# A nanobody against the sheet face of dimethyladenosine transferase

A binder at this site on dimethyladenosine transferase, from Actinomycetota, faces a mixed chemical surface. The site is made mostly of β-strands, with leucines lying among glutamates, arginines and glutamines. Covering the greasy side chains means taking water away from their polar neighbours, which then need other partners.

Target sequence: MAKPTQRSVSVERLIAAPAEKIFAVLTDPRRHCEIDGSGTLARLTTSNAPLTLGSTFSMRIKVGVSYTVKNRVLEFEENRLITWAHWQGQRWSYQLEPQPGGATLVRETFDWSTAKLPRSVELIGAHRKNVPNMEKTLERLAALVEAPADGD

The binder is a nanobody (VHH) of 123 residues, starting from this sequence: QLQLVESGGGLVQAGGSLRLSCTASGFTVRMGWFRQGPGKEREFVASISYSGDFTNYADSVKGRFTISRDNAKNTLYLQMNSLKSEDTAVYYCAAVQYTTGRAVDSEDAYDYWGKGTRVTVSS

The two are predicted to dock like this:
């Protein structure tokens, strides 16, 4: 009998910044390498537009060999939600919940239930390995937006 | 220093329903329910953010359990429907006041715990 298998993981961090400041970083793929906790995101191909629903962007990945992966934004709510999918189907989401007092609860989710080969993700242990990387990404995002000099 | 007090546990027949409550003594950015069955490790059941926009459920309870909160009363609820014998456990309320940067279904994401309320599902 098939057992339910949880194929998503979420990490949350309370960030001392308004949602729009955080979202501006998330929708600017040029900033993704600055916050990437995995150490594998080498660089962005050229893009000048903020991401919105249906936007595509490509990243160069280095894991021994280099290759380019394409992402497409599948869900978008201004200052609240952005989800993009890797071409193999797994999805990354950021959700923002403003809190009393002006901070924002940020949830980062990796979802491989939509992957073409979800068992392959599990066999290489990517779902477990991503949790610390996701925590680092939220830590770096917090550091970037909590800087006291400019509120924009 | 945050206090969590669960209530609403009891004996119920399989297929029945029960509603658990947990009152917090102050602000929590996230609250959740964990449970520990006889001879088992404590496991995640469900969690909810302050506004209610971010919820998570263990696969074993999806569609049967509903988590909610009433921030005016600082109270967390778990509506448990279609109860099964495997739902028999001590249910613990858990909370965090400020961010942990941890996985939301992990025990280490929660700093405060209630004493638990027992749910027994008879067949």
């Amino acid at each position: 009998m098939a057992k339910p298998t949880q194929r998503s993981v979420s990490v949350e961090r309370l960030i001392a910044a308004p949602a729009e400041k955080i979202f501006a970083v998330l929708t600017d793929p040029r900033r993704h390498c600055e916050i990437d906790g995995s150490g594998t995101l080498a660089r962005l191909t050229t893009s000048n537009a903020p991401l919105t629903l249906g936007s595509t962007f490509s990243m160069r990945i280095k894991v021994g060999v280099s290759y380019t992966v394409k992402n497409r934004v599948l869900e978008f709510e201004e200052n609240r939600l952005i989800t993009w999918a890797h071409w193999q189907g797994q999805r990354w989401s950021y959700q923002l919940e403003p809190q009393p007092g002006g901070a924002t609860l940020v949830r980062e989710t990796f979802d491989w239930s939509t992957a073409k080969l979800p068992r392959s993700v599990e066999l290489i242990g990517a779902h477990r390995k991503n949790v610390p990387n996701m925590e680092k990404t939220l830590e770096r995002l917090a550091a970037l937006v909590e800087a006291p000099a400019d509120g924009d | 220093q945050l206090q969590l007090v669960e209530s609403g546990g009891g004996l119920v027949q399989a297929g029945g329903s029960l509603r658990l409550s947990c009152t917090a003594s102050g602000f929590t950015v996230r609250m959740g329910w964990f449970r520990q069955g006889p001879g088992k490790e404590r496991e995640f059941v469900a969690s909810i953010s302050y506004s209610g926009d971010f919820t998570n459920y263990a696969d074993s309870v999806k569609g049967r359990f509903t988590i909610s909160r009433d921030n005016a009363k600082n109270t967390l609820y778990l509506q448990m429907n279609s109860l099964k014998s495997e739902d028999t456990a001590v249910y613990y309320c858990a909370a965090v006041q400020y961010t942990t940067g941890r996985a939301v279904d992990s025990e280490d994401a929660y700093d405060y715990w209630g004493k638990g309320t027992r749910v027994t599902v008879s067949s």

Residues are numbered sequentially along each chain, with no antibody scheme applied. All structures and binding effects described here are inferred by computation rather than measured. Each mutant is built on the current lead, the best design so far, and compared with it.

## The sheet face and the CDR3 strand pairing

The predicted affinity class for F54I is severely compromised. In the starting design, binder Phe54 lies across target Gln95, Leu96, Glu97, Leu105 and Arg107. With isoleucine there, the nanobody cannot be placed reliably on the target. Both side chains are hydrophobic, so the likely difference is shape: a flat ring can span neighbouring strands that a short, branched chain cannot.

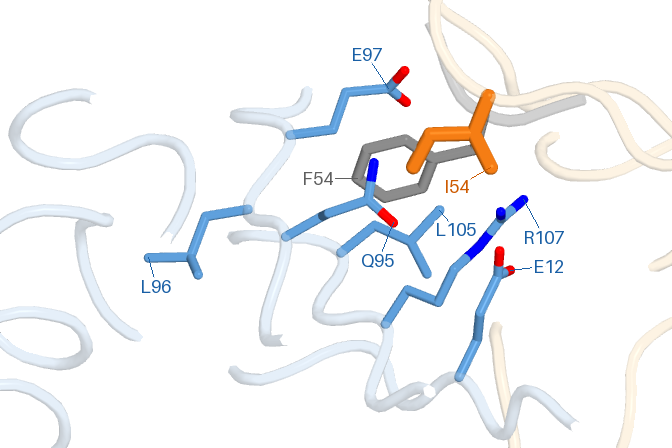
F54I is laid onto the earlier design's pose near target Gln95, Glu97, Leu105 and Arg107, with the old side chain gray, the new one orange and target residues blue. These views use one predicted model apiece and draw its polar contacts as dashes; the discussion ignores those that don't recur across predictions.

Next is R102Y, and modelled affinity for the target worsens sharply. Binder Arg102 makes a backbone-to-backbone hydrogen bond with target Glu12 and a salt bridge with target Glu135. The mutant has no dependable binding mode. Tyrosine could in principle keep the backbone bond, which points to the lost charge or the stiff ring as the cause.

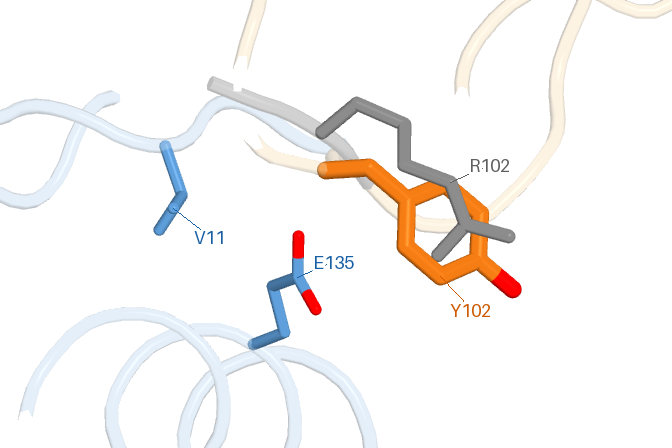
R102Y is shown with target Val11 and Glu135.

Here R102P is examined, and predicted binding is greatly diminished by it. No trustworthy complex emerges. Besides removing the charge that pairs with target Glu135, proline lacks an amide hydrogen and restricts the backbone, so it probably disturbs the strand-like pairing with target Glu12.

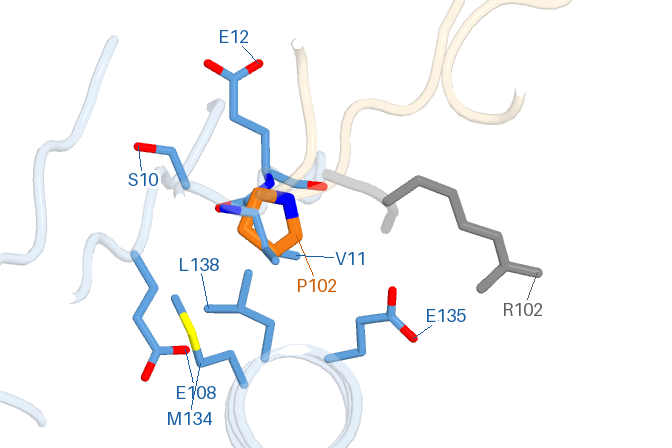
R102P is laid onto the earlier pose among target Ser10, Val11, Glu12, Met134 and Glu135.

Computed affinity following S51G and F54L together turns out far lower. Binder Ser51 rests against target Glu97 and hydrogen-bonds to it, while binder Phe54 covers the adjoining sheet. Glycine removes the hydroxyl and loosens the loop, and leucine gives up the flat ring. The mutant's placement is uncertain, and either change could be responsible.

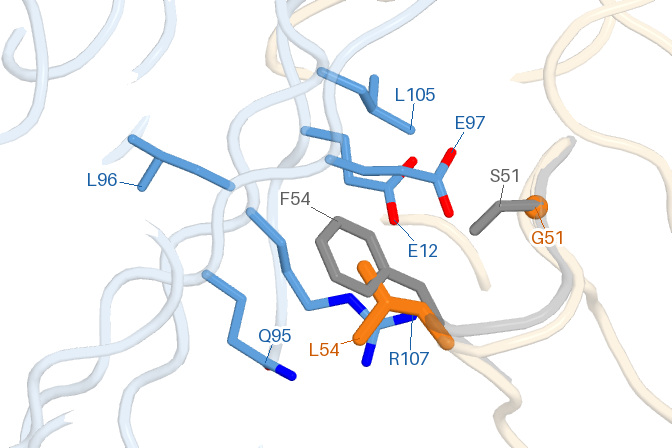
S51G and F54L are laid onto the earlier pose beside target Gln95, Glu97, Leu105 and Arg107.

## Around the target's glutamates and leucines

The way I read the prediction, D53T is a gain for binding. Binder Asp53 forms a salt bridge with target Arg80, but also holds its negative charge close to target Glu97. Threonine gives up the bridge and hydrogen-bonds to Glu97, through backbone as well as side chain. Binder Thr55 also gains a backbone hydrogen bond to target Arg107. Turning a repulsion into hydrogen bonding seems to be worth more than the lost ion pair. This mutant becomes the current lead.

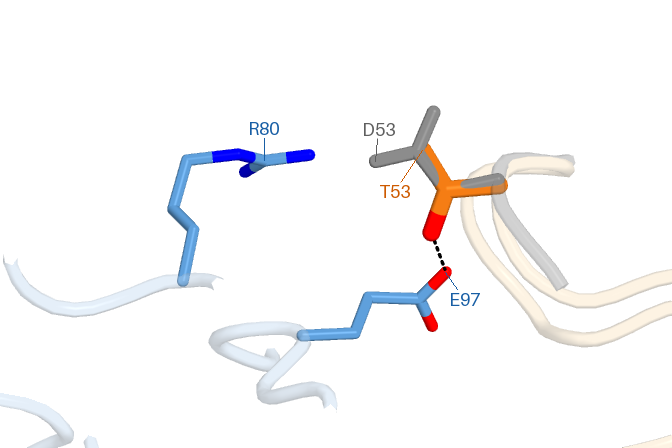
D53T is shown with target Arg80 and Glu97.

Introduced into this binder, R30G and T53S are a major setback for predicted binding. Glycine removes the salt bridge from binder Arg30 to target Glu12, although it also ends a like-charge approach to target Arg107. Serine keeps the hydroxyl that binder Thr53 offers target Glu97. R30G is the more drastic change and the likelier culprit, but the mutant yields no convincing structure and the two are not tested separately.

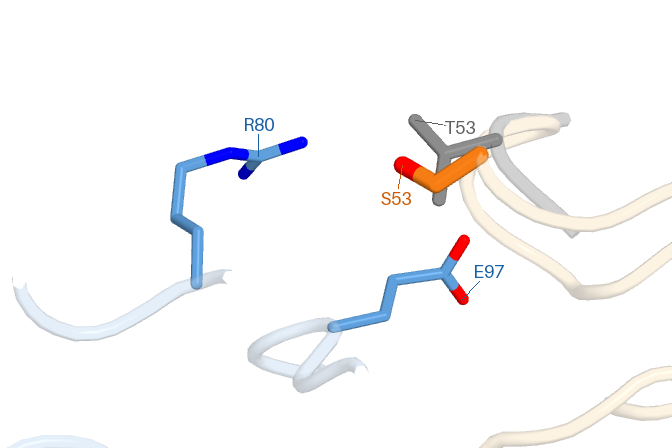
T53S is laid onto the earlier pose near target Arg80 and Glu97.

For S49M with R102H, the computed affinity class is heavily compromised. In the current lead, binder Ser49 hydrogen-bonds to target Glu97, and binder Arg102 pairs its backbone with that of target Glu12. Methionine is bulkier than serine and has no hydroxyl, while histidine is shorter than arginine and mostly neutral. The model settles on no clear arrangement, so the cost cannot be divided between them.

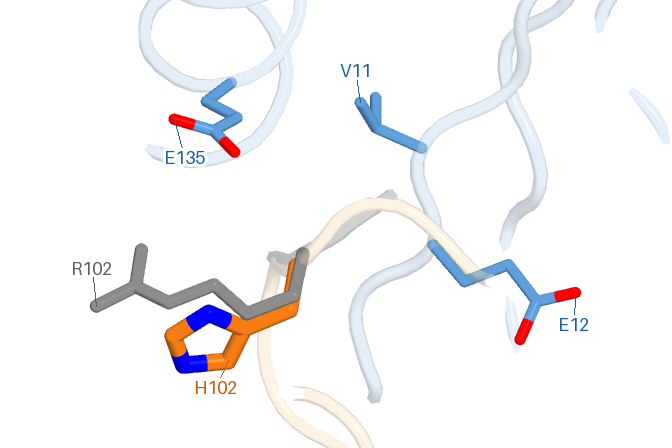
R102H is shown with target Val11, Glu12 and Glu135.

The next mutant carries D105H, and expected affinity for the target worsens. Binder Asp105 only grazes target Gln6, and histidine makes similarly faint contact with target Val9. These contacts do not explain the loss.

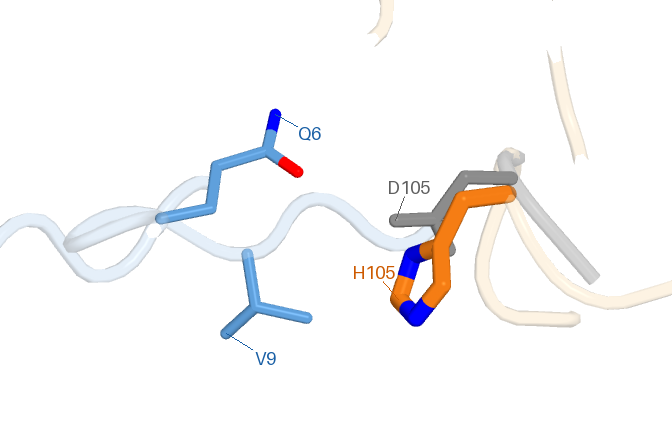
D105H is shown with target Gln6 and Val9.

When V29N is examined, modelled binding is much diminished. Binder Val29 sits against target Gln99 and Leu105, whereas the mutant has no well-defined position on the target. Asparagine is similar in size but polar, and its amide would probably shed water beside the leucine without getting a hydrogen bond in return.

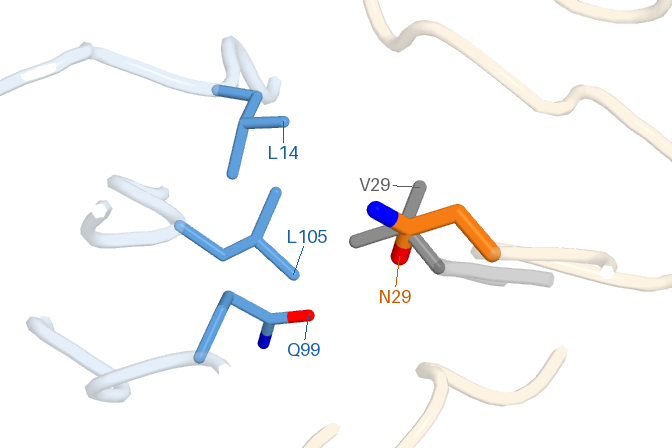
V29N is shown with target Leu14, Gln99 and Leu105.

Predicted affinity following N56D turns out higher. The hydrogen bond from binder Asn56 to target Arg107 becomes a salt bridge, with almost no change in side-chain shape. That apparently outweighs bringing a negative charge near target Glu12. Elsewhere, binder Val29 gains contact with target Leu14, binder Thr55 loses its bond to target Arg107, and binder Asp59 no longer rests on target Gln6. N56D joins D53T in the current lead.

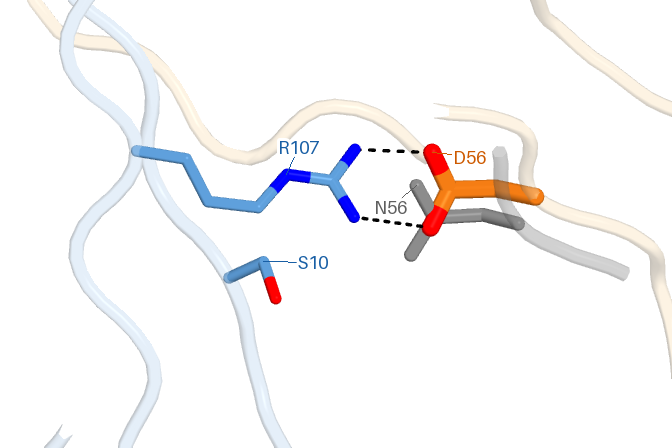
N56D is shown with target Ser10 and Arg107.

## The CDR3 and CDR2 loops

As I see the model, T99M with G101W is a large loss for binding. Binder Thr99 hydrogen-bonds to the backbone of target Glu12, lies against target Arg13 and Leu14, and pairs backbones with Leu14. Methionine holds none of these steadily. Binder Trp101 keeps the glycine's backbone bond to target Glu12 and adds contact with Arg13.

The surrounding loop also lets go: binder Tyr98 leaves target Leu14, and binder Thr100 and Arg102 lose their backbone bonds to target Arg13 and Glu12, respectively. New contacts from binder Phe27 to target Pro100 and binder Tyr50 to target Glu97 do not compensate. The pair of changes appears to loosen CDR3 from the target strand.

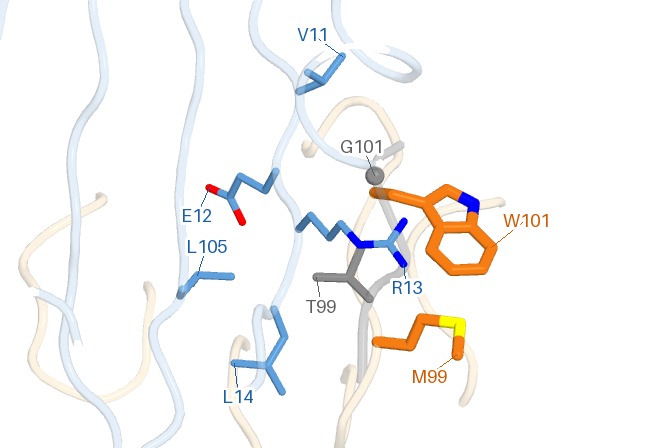
T99M and G101W are shown with target Val11, Glu12, Arg13, Leu14 and Leu105.

Introduced into the current lead, G52L is a setback for computed binding. Glycine and leucine alike hardly reach target Glu97, but binder Phe54 loses its contact with target Leu96. The effect may be indirect, with glycine allowing a loop shape that seats the ring fully.

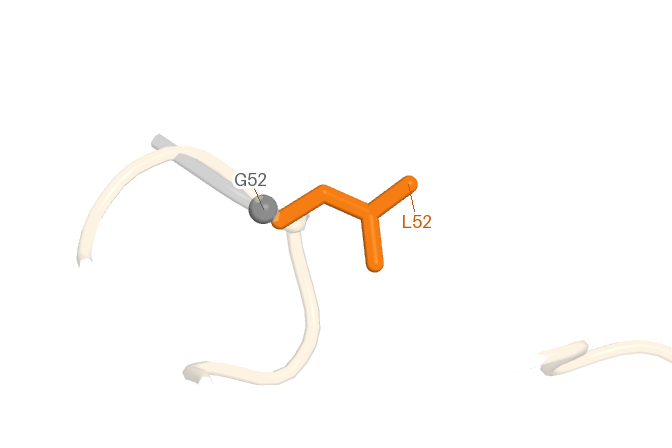
G52L is shown with no target residue close enough to be drawn.

The modelled affinity class for T99W is severely compromised. Binder Thr99 fits closely along target Glu12, Arg13 and Leu14, and with tryptophan no reliable complex is found. Like methionine, tryptophan is larger and lacks the hydroxyl, which suggests that this position needs a small side chain able to bond to the target backbone.

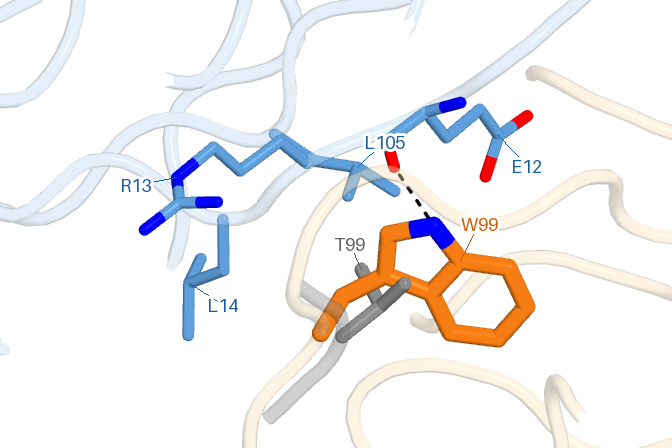
T99W is shown with target Glu12, Arg13, Leu14 and Leu105.

## Target Glu97 and the neighbouring strands

Next come R30K and S51Y together, and predicted affinity for the target improves. Binder Lys30 keeps both the salt bridge to target Glu12 and the proximity to target Arg107. Binder Tyr51 trades the serine's side-chain hydrogen bond to target Glu97 for a backbone one, still lies against that residue, and extends to target Pro100. Aromatic rings often stack well on proline.

Binder Tyr50 and Gly52 also gain backbone bonds to target Glu97, and binder Phe27 meets target Pro100. In exchange, binder Val29 leaves target Gln99, binder Tyr98 leaves target Leu14, and binder Thr99 loses its bond to the backbone of target Glu12. A closer fit around Glu97 and Pro100 plausibly explains the gain, though neither change is isolated. Both pass into the current lead.

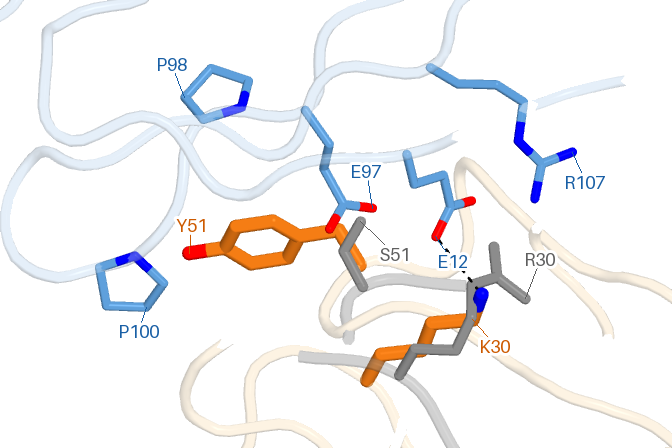
R30K and S51Y are shown with target Glu12, Glu97, Pro98, Pro100 and Arg107.

Here S49Y is examined, and expected binding is greatly diminished. Binder Ser49 reaches target Glu97 with a very short side chain. Tyrosine also has a hydroxyl, but carries it much farther out, on a ring that probably has no room. The mutant cannot be positioned with any certainty.

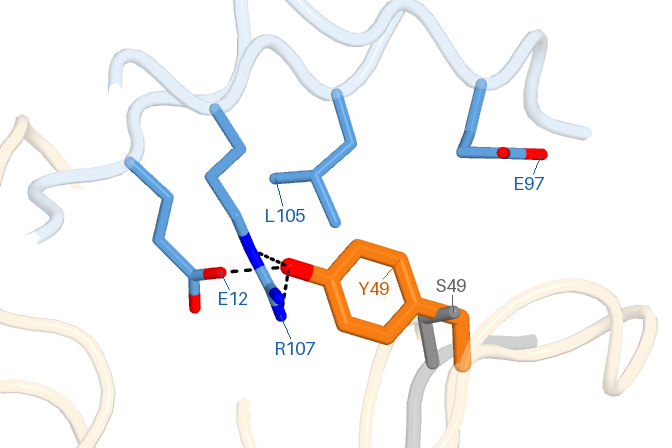
S49Y is shown with target Glu12, Glu97, Leu105 and Arg107.

Computed affinity following G101R turns out essentially unchanged. In the current lead, binder Gly101 only brushes target Glu12, Arg13 and Glu135, and arginine merely skims the first two. The long side chain seems to be tolerated without finding a partner, and the change is not carried forward.

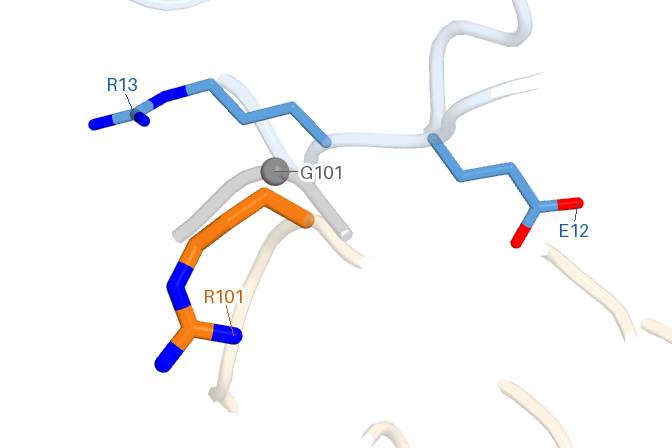
G101R is shown with target Glu12 and Arg13.

On my reading of the prediction, S49R is a heavy loss for binding. Arginine might be expected to turn the hydrogen bond from binder Ser49 to target Glu97 into a salt bridge, yet no credible bound structure results. Crowding is the explanation that best fits arginine, tyrosine and methionine alike.

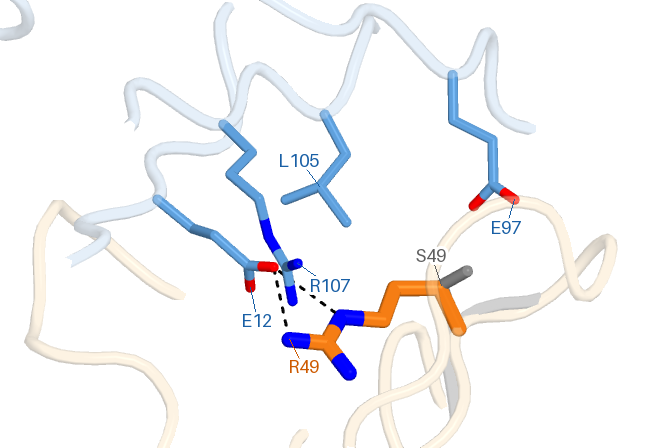
S49R is shown with target Glu12, Glu97, Leu105 and Arg107.

Introduced into this binder, F54E is a severe setback for modelled binding. The broad contact of binder Phe54 with the sheet gives way to an ill-defined complex. Glutamate could in principle pair with target Arg107, but it would also put a charge beside target Leu105 and Glu97. As with isoleucine and leucine, the missing ring is the likely common factor.

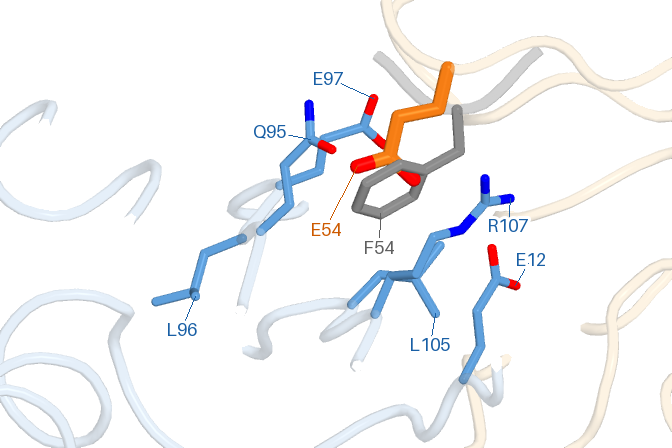
F54E is laid onto the earlier pose near target Gln95, Leu96, Glu97, Leu105 and Arg107.

## The whole interface

The best design overall carries R30K, S51Y, D53T and N56D. It is predicted to bind far better than the starting design, and its interface is modelled with confidence.

Final sequence: QLQLVESGGGLVQAGGSLRLSCTASGFTVKMGWFRQGPGKEREFVASISYYGTFTDYADSVKGRFTISRDNAKNTLYLQMNSLKSEDTAVYYCAAVQYTTGRAVDSEDAYDYWGKGTRVTVSS

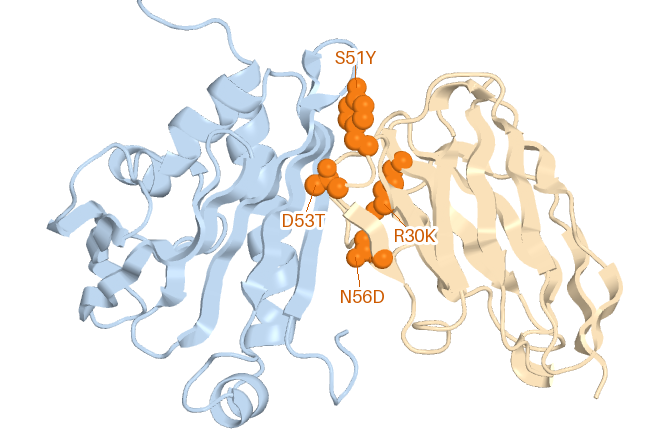
The final complex is shown with the target pale blue, the binder pale orange and the side chains that differ from the start as orange spheres.

The predictions favor a binder that lays an aromatic ring across the sheet and surrounds target Glu97 with hydrogen bonds. On the binder, that means phenylalanine at 54, a small serine at 49, glycine at 52 and a neutral threonine at 53. Binder Phe27, Tyr50 and Tyr51 gather around target Pro100, while the nonpolar binder Val29 covers target Leu14 and Leu105.

They also favor matched charges, with a basic residue at binder position 30 for target Glu12 and an acid at 56 for target Arg107. In CDR3, binder Arg102 and Val104 pair their backbones with target Glu12 and Ser10. The side chains of binder Arg102 and Thr99 look worth keeping, since every mutant that replaces them fares far worse, although the final contacts alone would not show why.

The changes predicted to weaken binding, and so best avoided, are bulk at binder positions 49, 52 or 99, loss of the ring at 54, an acid facing target Glu97, a polar amide at 29, tyrosine or proline at 102, and histidine at 105.